# Variants of an antibody Fv against a MIP18 family-like protein

The target is a MIP18 family-like domain-containing protein from Chloroflexota.

Target sequence: MSMAEMSDRERLIRESLREVVDPEIGLDVIALGLVEEVNFQDDQDQIEIKMLLTTPFCPYAPWMVQQVREKAAESEPGQGKTVEVEVLPKPWDPTMMEDPSLLGFGTGGW

Starting Fv, with each chain numbered sequentially: VH: QVQLVQSGAEVKKPGASVKVSCKAFGYTFNKGSIHWVRQAPGQGLEWVGWIDASGTITKYAQKFQGRVTMTRDTSISTAYMELSRLRSDDTAVYYCARRLGPFNPDGSMVWGQGTMVTVSS VL: DIQMTQSPSSVSASVGDRVTIACRASQDIDNYLNWYQQRPGKAPQLLIYAASNLASGVPSRFSGSGSGTDFTLTINSLQPEDFATYYCQQTYDPIRTFGGGTKLEIK

The two are predicted to dock like this:
């Protein structure tokens, strides 16, 4: 999804999620491209967030999932909503990052 | 091939402080989280705490809260654990350990060689 | 803190035996459970992560099972190098805790 097509409320959720840092990498979950979808279920007062992990069975996953849930709920669009977070089985790869060069995955080097 | 090399053995008196270092070797850019685990002679493993890759998030086991400080200097790939107000029951081997990040997704871990800290009057 | 209880505290077995070691968590930890092996005088080594996944280089005679609160490490056909102390560790809480350990001794 392009940034030009993103709703204001989704953009605000994603901005709030920049406070959630992967403790192994030291980059936030948005910079890493870990947040795949932010879906608003308005008829249920629910926000559904679908995310990835950088590794299968990440030992920091429960903490990161809880941080995503909490930060989304603290955002303006999250007020009064139930936030549900689903970890997708899709493998992460560095090209999903905003800037893969931050981890040495250069666009010009390989 | 990642290595963690710790500072040498320390002998301390009760009430003193100790600072153990843990330096990473074997790759150019690796910030990963560092865990500290201790083991008193003849006893089991005890988790002391953890510092994240950025050095801004720390978590400590409750019994060490207020006495332990974990820091790191990423420019020299070194993590530190400082334990203050030492008592004889702090005598243990202190290990640093890290989990390899997204480059080694299989849960691999690397452990330092351990640092013996002896607290005796 | 989440308490981890291991049993038995020690076990004697012979080369070729099957050994089962139990670990119980004080609350539901899903599958966020590691197993470690420690040989005398050595740093621990990771055997199993996320309850059932073998770490790199670990022989297939090791297996882990369980979820929730009850977990098991099984060693099939014991080898001489398997005589060590084994620890479980929960990774559900950012504050990690180890079990008390199980010492596996040669009979």
């Amino acid at each position: 999804m392009s940034m030009a097509e993103m709703s204001d409320r989704e953009r605000l959720i994603r901005e709030s999620l920049r406070e959630v840092v992967d403790p192994e990498i030291g980059l936030d979950v948005i910079a890493l491209g870990l947040v795949e979808e932010v879906n608003f279920q308005d008829d249920q007062d629910q926000i559904e967030i679908k995310m990835l992990l950088t590794t299968p069975f990440c030992p920091y996953a429960p903490w990161m999932v809880q941080q995503v849930r909490e930060k989304a709920a603290e955002s303006e669009p999250g007020q009064g909503k139930t936030v549900e977070v689903e970890v997708l089985p899709k493998p992460w790869d560095p090209t999903m990052m905003e800037d893969p060069s931050l981890l040495g995955f250069g666009t010009g080097g390989w | 091939q990642v290595q963690l090399v710790q500072s040498g053995a320390e002998v301390k008196k009760p009430g003193a402080s100790v600072k153990v270092s843990c330096k990473a070797f074997g790759y150019t850019f690796n910030k990963g989280s560092i865990h500290w685990v201790r083991q008193a002679p003849g006893q089991g493993l005890e988790w002391v705490g953890w510092i994240d890759a950025s050095g801004t998030i720390t978590k400590y086991a409750q019994k060490f809260q207020g006495r332990v400080t974990m820091t790191r200097d990423t420019s020299i790939s070194t993590a530190y654990m400082e334990l203050s107000r030492l008592r004889s029951d702090d005598t243990a081997v202190y290990y640093c350990a890290r989990r390899l990040g997204p480059f080694n997704p299989d849960g691999s871990m690397v452990w330092g060689q351990g640092t013996m800290v002896t607290v005796s009057s | 803190d989440i308490q981890m209880t291991q049993s038995p505290s020690s076990v004697s077995a012979s080369v070729g035996d099957r050994v089962t070691i139990a670990c119980r968590a004080s609350q539901d930890i899903d599958n966020y459970l590691n197993w470690y092996q420690q040989r005398p005088g050595k740093a621990p080594q990771l055997l199993i992560y996320a309850a059932s996944n073998l770490a790199s280089g670990v022989p297939s005679r090791f297996s882990g099972s369980g979820s929730g609160t009850d977990f098991t490490l099984t060693i099939n056909s014991l080898q001489p190098e398997d005589f060590a102390t084994y620890y479980c560790q929960q990774t559900y809480d950012p504050i990690r805790t180890f079990g008390g350990g199980t010492k596996l001794e040669i009979k």

All structures and binding effects described here are computed predictions, not measurements.

## Heavy S to N at position 54

The bottom line on S to N at heavy position 54 is much better predicted binding. The starting Fv cannot be placed reliably on the target, whereas this mutant can, with heavy N54 in CDR-H2 resting against target G26 and hydrogen bonding to its backbone. Glycine leaves the main chain accessible, and the longer amide plausibly reaches it where serine cannot. This mutant becomes the incumbent, the design on which further changes are made.

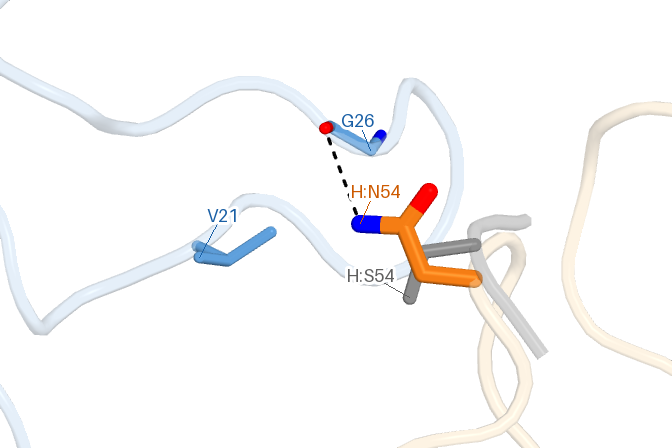
Heavy S to N at position 54, with the old side chain gray, the new one orange, and target V21 and G26 blue. Throughout, dashed lines are the polar contacts of just the one model drawn; the text goes by what most predictions agree on, which may be fewer bonds.

## Heavy W to V at position 50

W to V at heavy position 50 is worth a look, because it sharply impairs predicted binding. In the incumbent, heavy W50 of CDR-H2 lies against target P23 and Y60, spanning two loops. With valine, no dependable binding mode emerges. A small branched side chain probably cannot replace the broad indole face that both target rings lean on, so tryptophan stays.

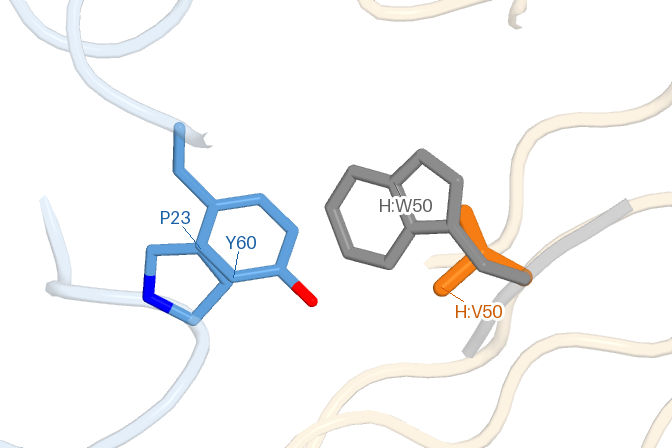
Heavy W to V at position 50, overlaid on the incumbent's pose beside target P23 and Y60.

## Heavy D to L at position 52

Introducing D to L at heavy position 52 greatly decreases predicted affinity. Heavy D52, also in CDR-H2, sits against target P23, and the leucine mutant has no convincing placement. Leucine might seem a natural partner for proline, so that contact alone does not explain the loss. Perhaps the short, polar aspartate helps shape its own loop. It is retained.

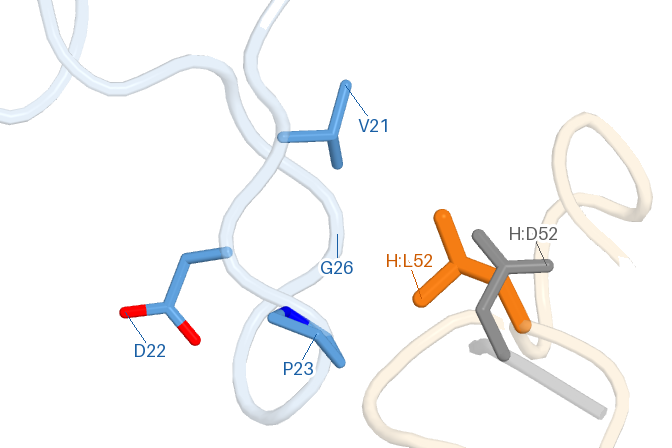
Heavy D to L at position 52, with target V21, D22, P23 and G26.

## Heavy G to L at position 107

With G to L at heavy position 107, predicted binding is far above the incumbent's. The CDR-H3 glycine makes no consistent contact with the target, while leucine reaches target P59. The likely benefit is that an aliphatic side chain now covers part of a nonpolar ring that glycine has no means of reaching. This mutant takes over, carrying heavy N54 and L107.

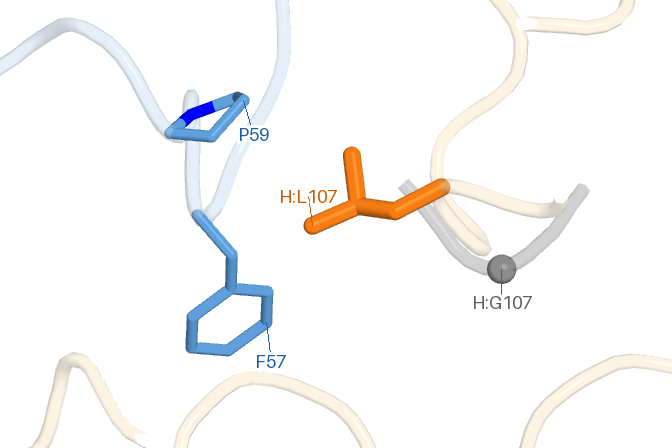
Heavy G to L at position 107, near target F57 and P59.

## Heavy I to W at position 57

The verdict on I to W at heavy position 57 is poorer predicted binding. Either side chain at this CDR-H2 site meets W63 on a target helix. In the mutant, however, heavy K59 loses its own contact with target W63, which suggests that the indole crowds a neighbor. A new main-chain hydrogen bond between heavy G32 and target E24 apparently does not compensate, and isoleucine stays.

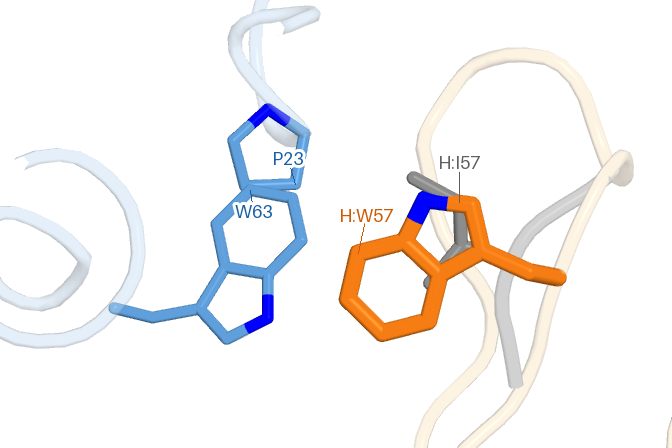
Heavy I to W at position 57, with target P23 and W63.

## Heavy G to N at position 32

G to N at heavy position 32 deserves a look, because it hardly moves predicted binding. The CDR-H1 glycine only grazes target E24, whereas asparagine settles against it. Heavy R99 and P102 also close on that glutamate, the arginine forming a salt bridge. Meanwhile, heavy F29 and F103 leave target L103, and heavy S33 loses its hydrogen bond to the target P23 backbone. Gains and losses seem to cancel, and the incumbent stands.

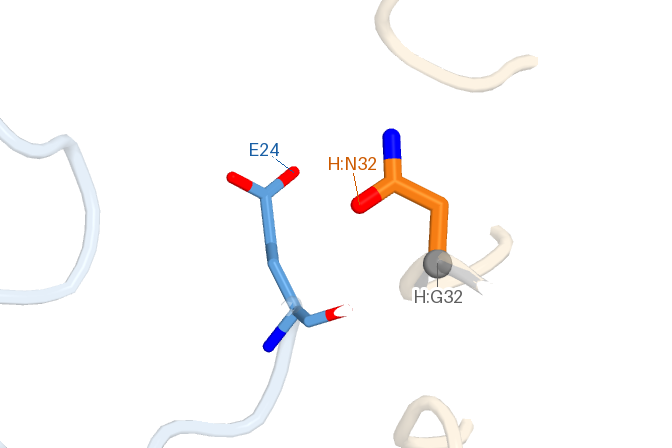
Heavy G to N at position 32, beside target E24.

## Light Y to I at position 32

Changing Y to I at light position 32 lowers predicted affinity by a wide margin. The CDR-L1 tyrosine covers the helical target residues A61 and P62, while isoleucine keeps only the proline contact. A flat ring can presumably lie across this stretch of helix in a way that a shorter, branched side chain cannot. The incumbent keeps its tyrosine.

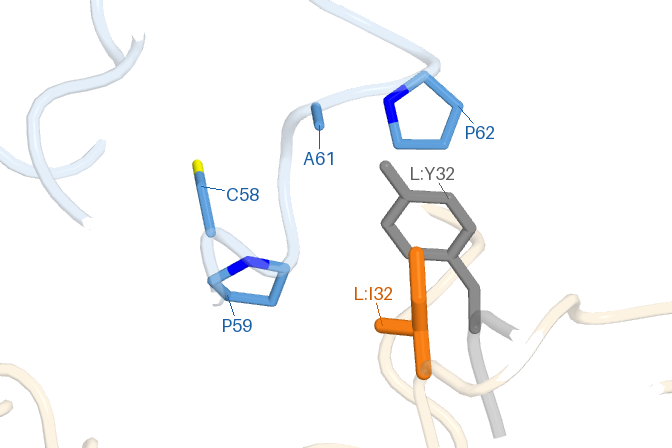
Light Y to I at position 32, with target C58, P59, A61 and P62.

## Heavy S to K at position 33 and I to M at position 57

With S to K at heavy position 33 and I to M at heavy position 57, predicted binding falls far below the incumbent's. Heavy S33 in CDR-H1 hydrogen bonds to target Y60, to the target P23 backbone and, through its own backbone, to target E24. Heavy I57 touches target W63. The double mutant cannot be placed with confidence and is dropped. A long, charged lysine may not fit such close quarters, but the two effects cannot be separated.

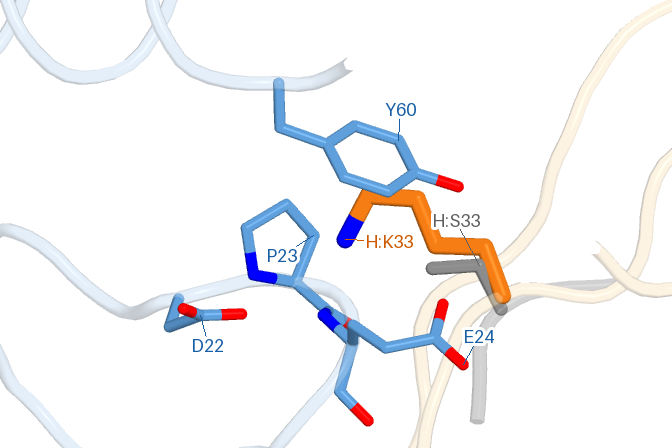
Heavy S to K at position 33, overlaid on the incumbent's pose among target D22, P23, E24 and Y60.

## Heavy A to S at position 53

The upshot of A to S at heavy position 53 is essentially unaffected predicted binding. Both residues at this CDR-H2 site touch target E24 and make a main-chain hydrogen bond with target P23. Serine adds a bond to the target E24 backbone, and heavy R99 gains contact with that residue, but heavy F29 loses target L103. The extra bond may only repay the cost of taking a hydroxyl out of water. Alanine stays.

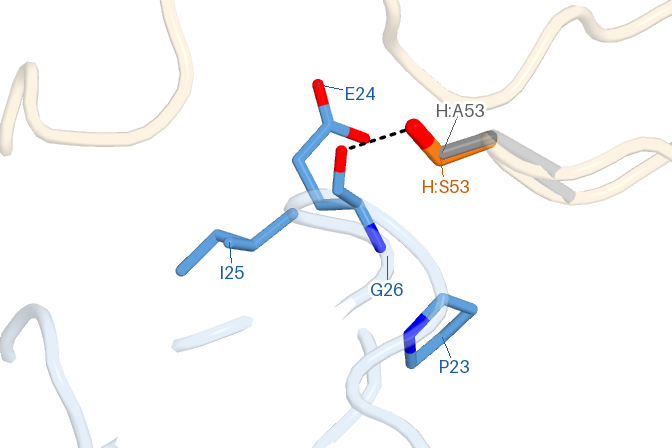
Heavy A to S at position 53, along target P23, E24, I25 and G26.

## Heavy S to V at position 33 and light T to Y at position 91

The pairing of S to V at heavy position 33 with T to Y at light position 91 merits attention, because it improves predicted binding. Valine trades the serine's hydrogen bonds for close packing against the same target residues, P23, E24 and Y60. In CDR-L3, tyrosine rests on target P59, which threonine only brushes.

Target E24 also gains a main-chain hydrogen bond with heavy G32, a salt bridge with heavy R99 and contact with heavy P102, while heavy F103 leaves target L103. The target loop appears better seated, though this mutant alone cannot assign the credit. Both changes enter the incumbent.

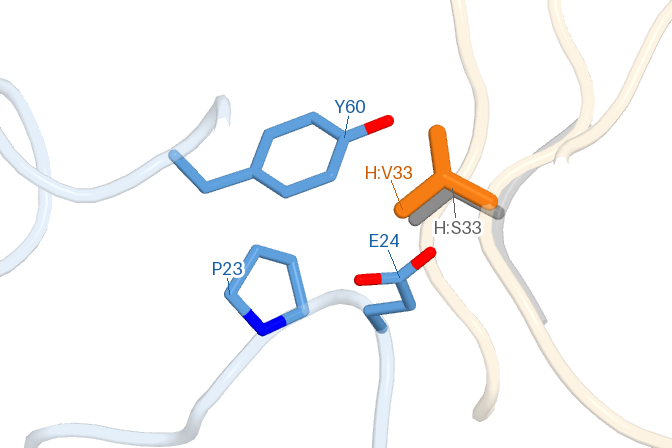
Heavy S to V at position 33, with target P23, E24 and Y60.

## Heavy R to L at position 99 and L to V at position 107

Introducing R to L at heavy position 99 together with L to V at heavy position 107 sharply decreases predicted affinity. Heavy L99 keeps the arginine's contact with target P59 but loses target E24, salt bridge included. Heavy L107 by now covers target F57 and P59, and valine holds neither steadily.

Heavy F29 also loses target I25, heavy A53 loses target E24, and heavy F103 exchanges target T54 for target L103. Lost charge and lost reach in CDR-H3 could both contribute, and neither change is kept.

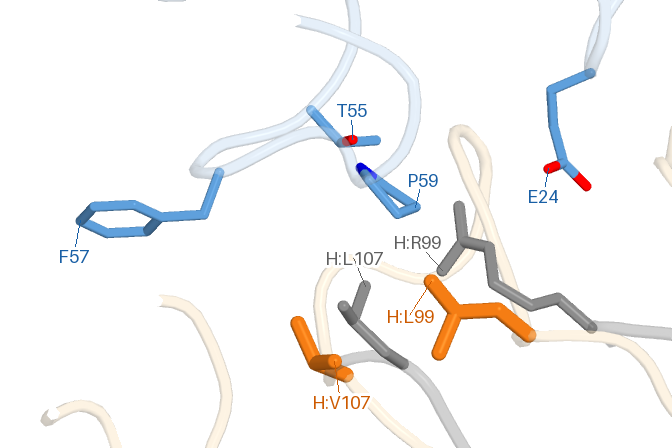
Heavy R to L at position 99 and L to V at position 107, with target E24, T55, F57 and P59.

## Light Y to T at position 91

With Y to T at light position 91, predicted binding is about level with the incumbent's. The restored threonine merely skims target P59 and P62, and heavy F103 regains target L103. Since giving up the ring's contact with target P59 costs so little, heavy V33 probably accounts for the gain when the two arrive together. The incumbent stays as it is, with light Y91.

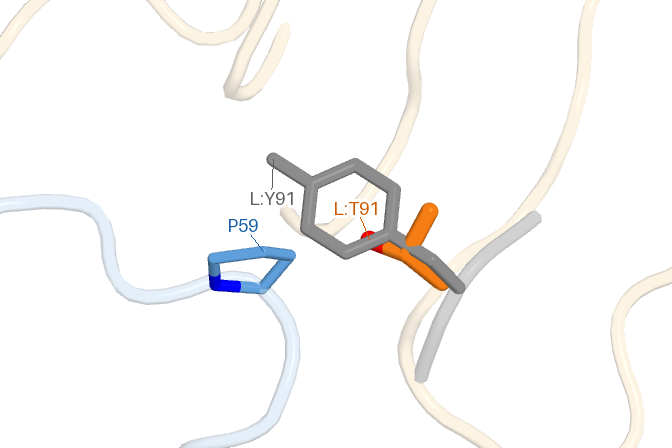
Light Y to T at position 91, beside target P59.

## Heavy A to S at position 53, alongside heavy V33 and light Y91

The bottom line on A to S at heavy position 53 in this newer background is, again, little difference in predicted binding. Serine preserves the main-chain bond with target P23 and the contact with target E24, and adds hydrogen bonds to the backbone of target P23 and G26. In both backgrounds, then, extra polar contacts bring no clear computed advantage, and alanine remains.

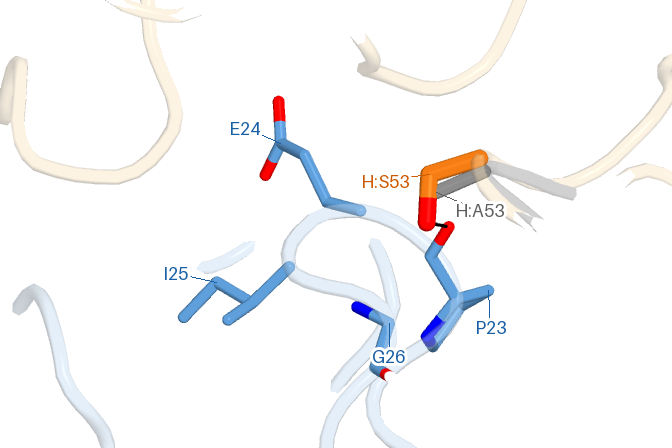
Heavy A to S at position 53, with target P23, E24, I25 and G26.

## Heavy R to V at position 99

R to V at heavy position 99 is worth examining, because it severely impairs predicted binding. Arginine lies against target E24 and P59 and pairs with the glutamate's charge, while valine scarcely reaches either. Heavy W50, A53 and F103 also lose target Y60, E24 and T54, respectively. This single change shows that the arginine matters in its own right, probably for both length and charge, and it stays.

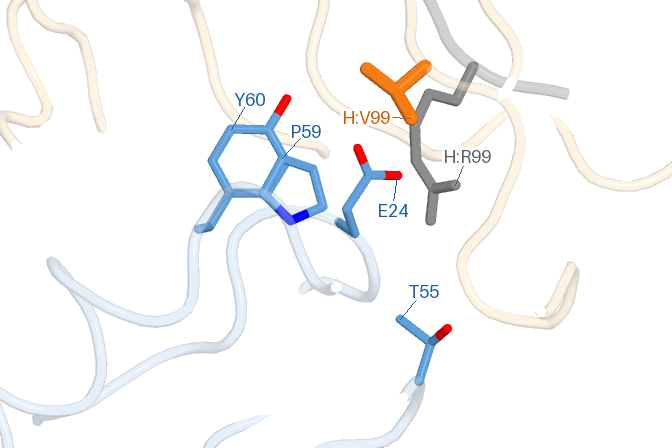
Heavy R to V at position 99, among target E24, T55, P59 and Y60.

## Heavy H to M at position 35 and F to S at position 103

Combining H to M at heavy position 35 with F to S at heavy position 103 greatly reduces predicted affinity. The CDR-H1 histidine hydrogen bonds to target Y60, whereas methionine finds no lasting partner. The CDR-H3 phenylalanine nestles among target I25, T54, W92 and F105, whereas serine only grazes target W110. Heavy P102 shifts from target E24 to W110, and heavy F29 loses target I25.

Vacating a largely hydrophobic patch looks costly, but so may be the missing hydrogen bond, and neither is tested alone. The incumbent is unchanged.

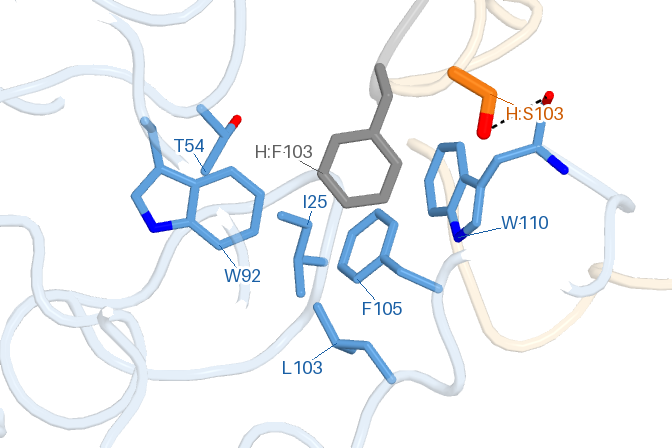
Heavy F to S at position 103, with target I25, T54, W92, L103, F105 and W110.

## Light Y to L at position 32

With Y to L at light position 32, predicted binding drops far below the incumbent's. Tyrosine here rests on target P62, and the leucine mutant yields no trustworthy arrangement on the target. As isoleucine also fares badly, hydrophobicity alone seems insufficient. Aromatic rings stack well on proline, which would explain both results, although a role for the hydroxyl is not excluded. Tyrosine is retained.

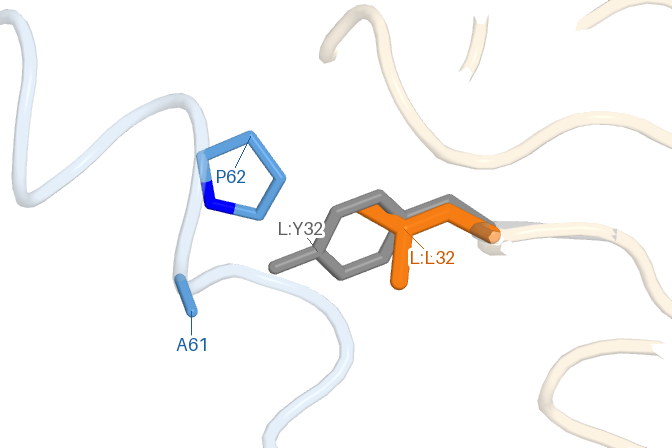
Light Y to L at position 32, overlaid on the incumbent's pose beside target A61 and P62.

## Heavy V to I at position 33

The verdict on V to I at heavy position 33 is weaker predicted binding. Isoleucine touches target P23, E24 and Y60 just as valine does, but heavy W50 loses its contact with target Y60. The extra carbon may overfill the site and push those rings apart. Taken with the serine comparison, this suggests a preference for a compact nonpolar residue, and valine stays.

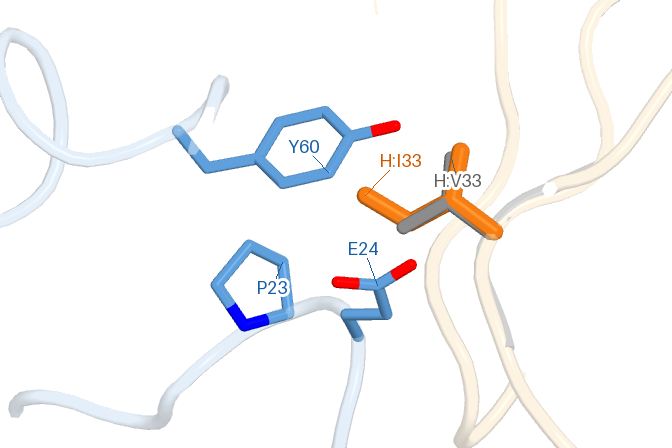
Heavy V to I at position 33, with target P23, E24 and Y60.

## The resulting design and what the target wants

The best design of the series carries S to V at heavy position 33, S to N at heavy position 54, G to L at heavy position 107 and T to Y at light position 91. Its predicted binding is far better than the start's, and its interface is modelled with confidence.

Final sequence: VH: QVQLVQSGAEVKKPGASVKVSCKAFGYTFNKGVIHWVRQAPGQGLEWVGWIDANGTITKYAQKFQGRVTMTRDTSISTAYMELSRLRSDDTAVYYCARRLGPFNPDLSMVWGQGTMVTVSS VL: DIQMTQSPSSVSASVGDRVTIACRASQDIDNYLNWYQQRPGKAPQLLIYAASNLASGVPSRFSGSGSGTDFTLTINSLQPEDFATYYCQQYYDPIRTFGGGTKLEIK

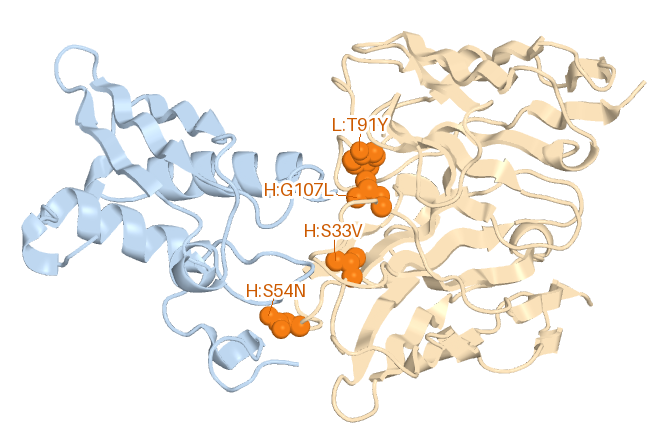
The whole final complex, with the target pale blue, the binder pale orange and the side chains that differ from the start as orange spheres.

The predictions favor a binder that grips the target loop from P23 to G26 together with the target stretch from F57 to W63. On the first, they favor an amide at heavy 54 for the backbone of target G26, a long, positive arginine at heavy 99 for target E24, and aspartate at heavy 52. Between the two segments, compact heavy V33 and broad, aromatic heavy W50 share target P23 and Y60.

On the second, they favor leucine's nonpolar reach at heavy 107 for target F57 and P59, and tyrosine at light 32 for target P62. The hydrogen bond from heavy H35 and the hydrophobic packing of heavy F103 look worth keeping, though the evidence covers only the pair. There is more latitude at heavy 32 (glycine or asparagine), heavy 53 (alanine or serine) and light 91 (threonine or tyrosine).

The predictions disfavor aliphatic replacements for heavy W50, D52 and R99 or light Y32, as well as extra bulk at heavy 33 or 57, where a larger side chain can keep its own contacts while a neighbor loses its hold.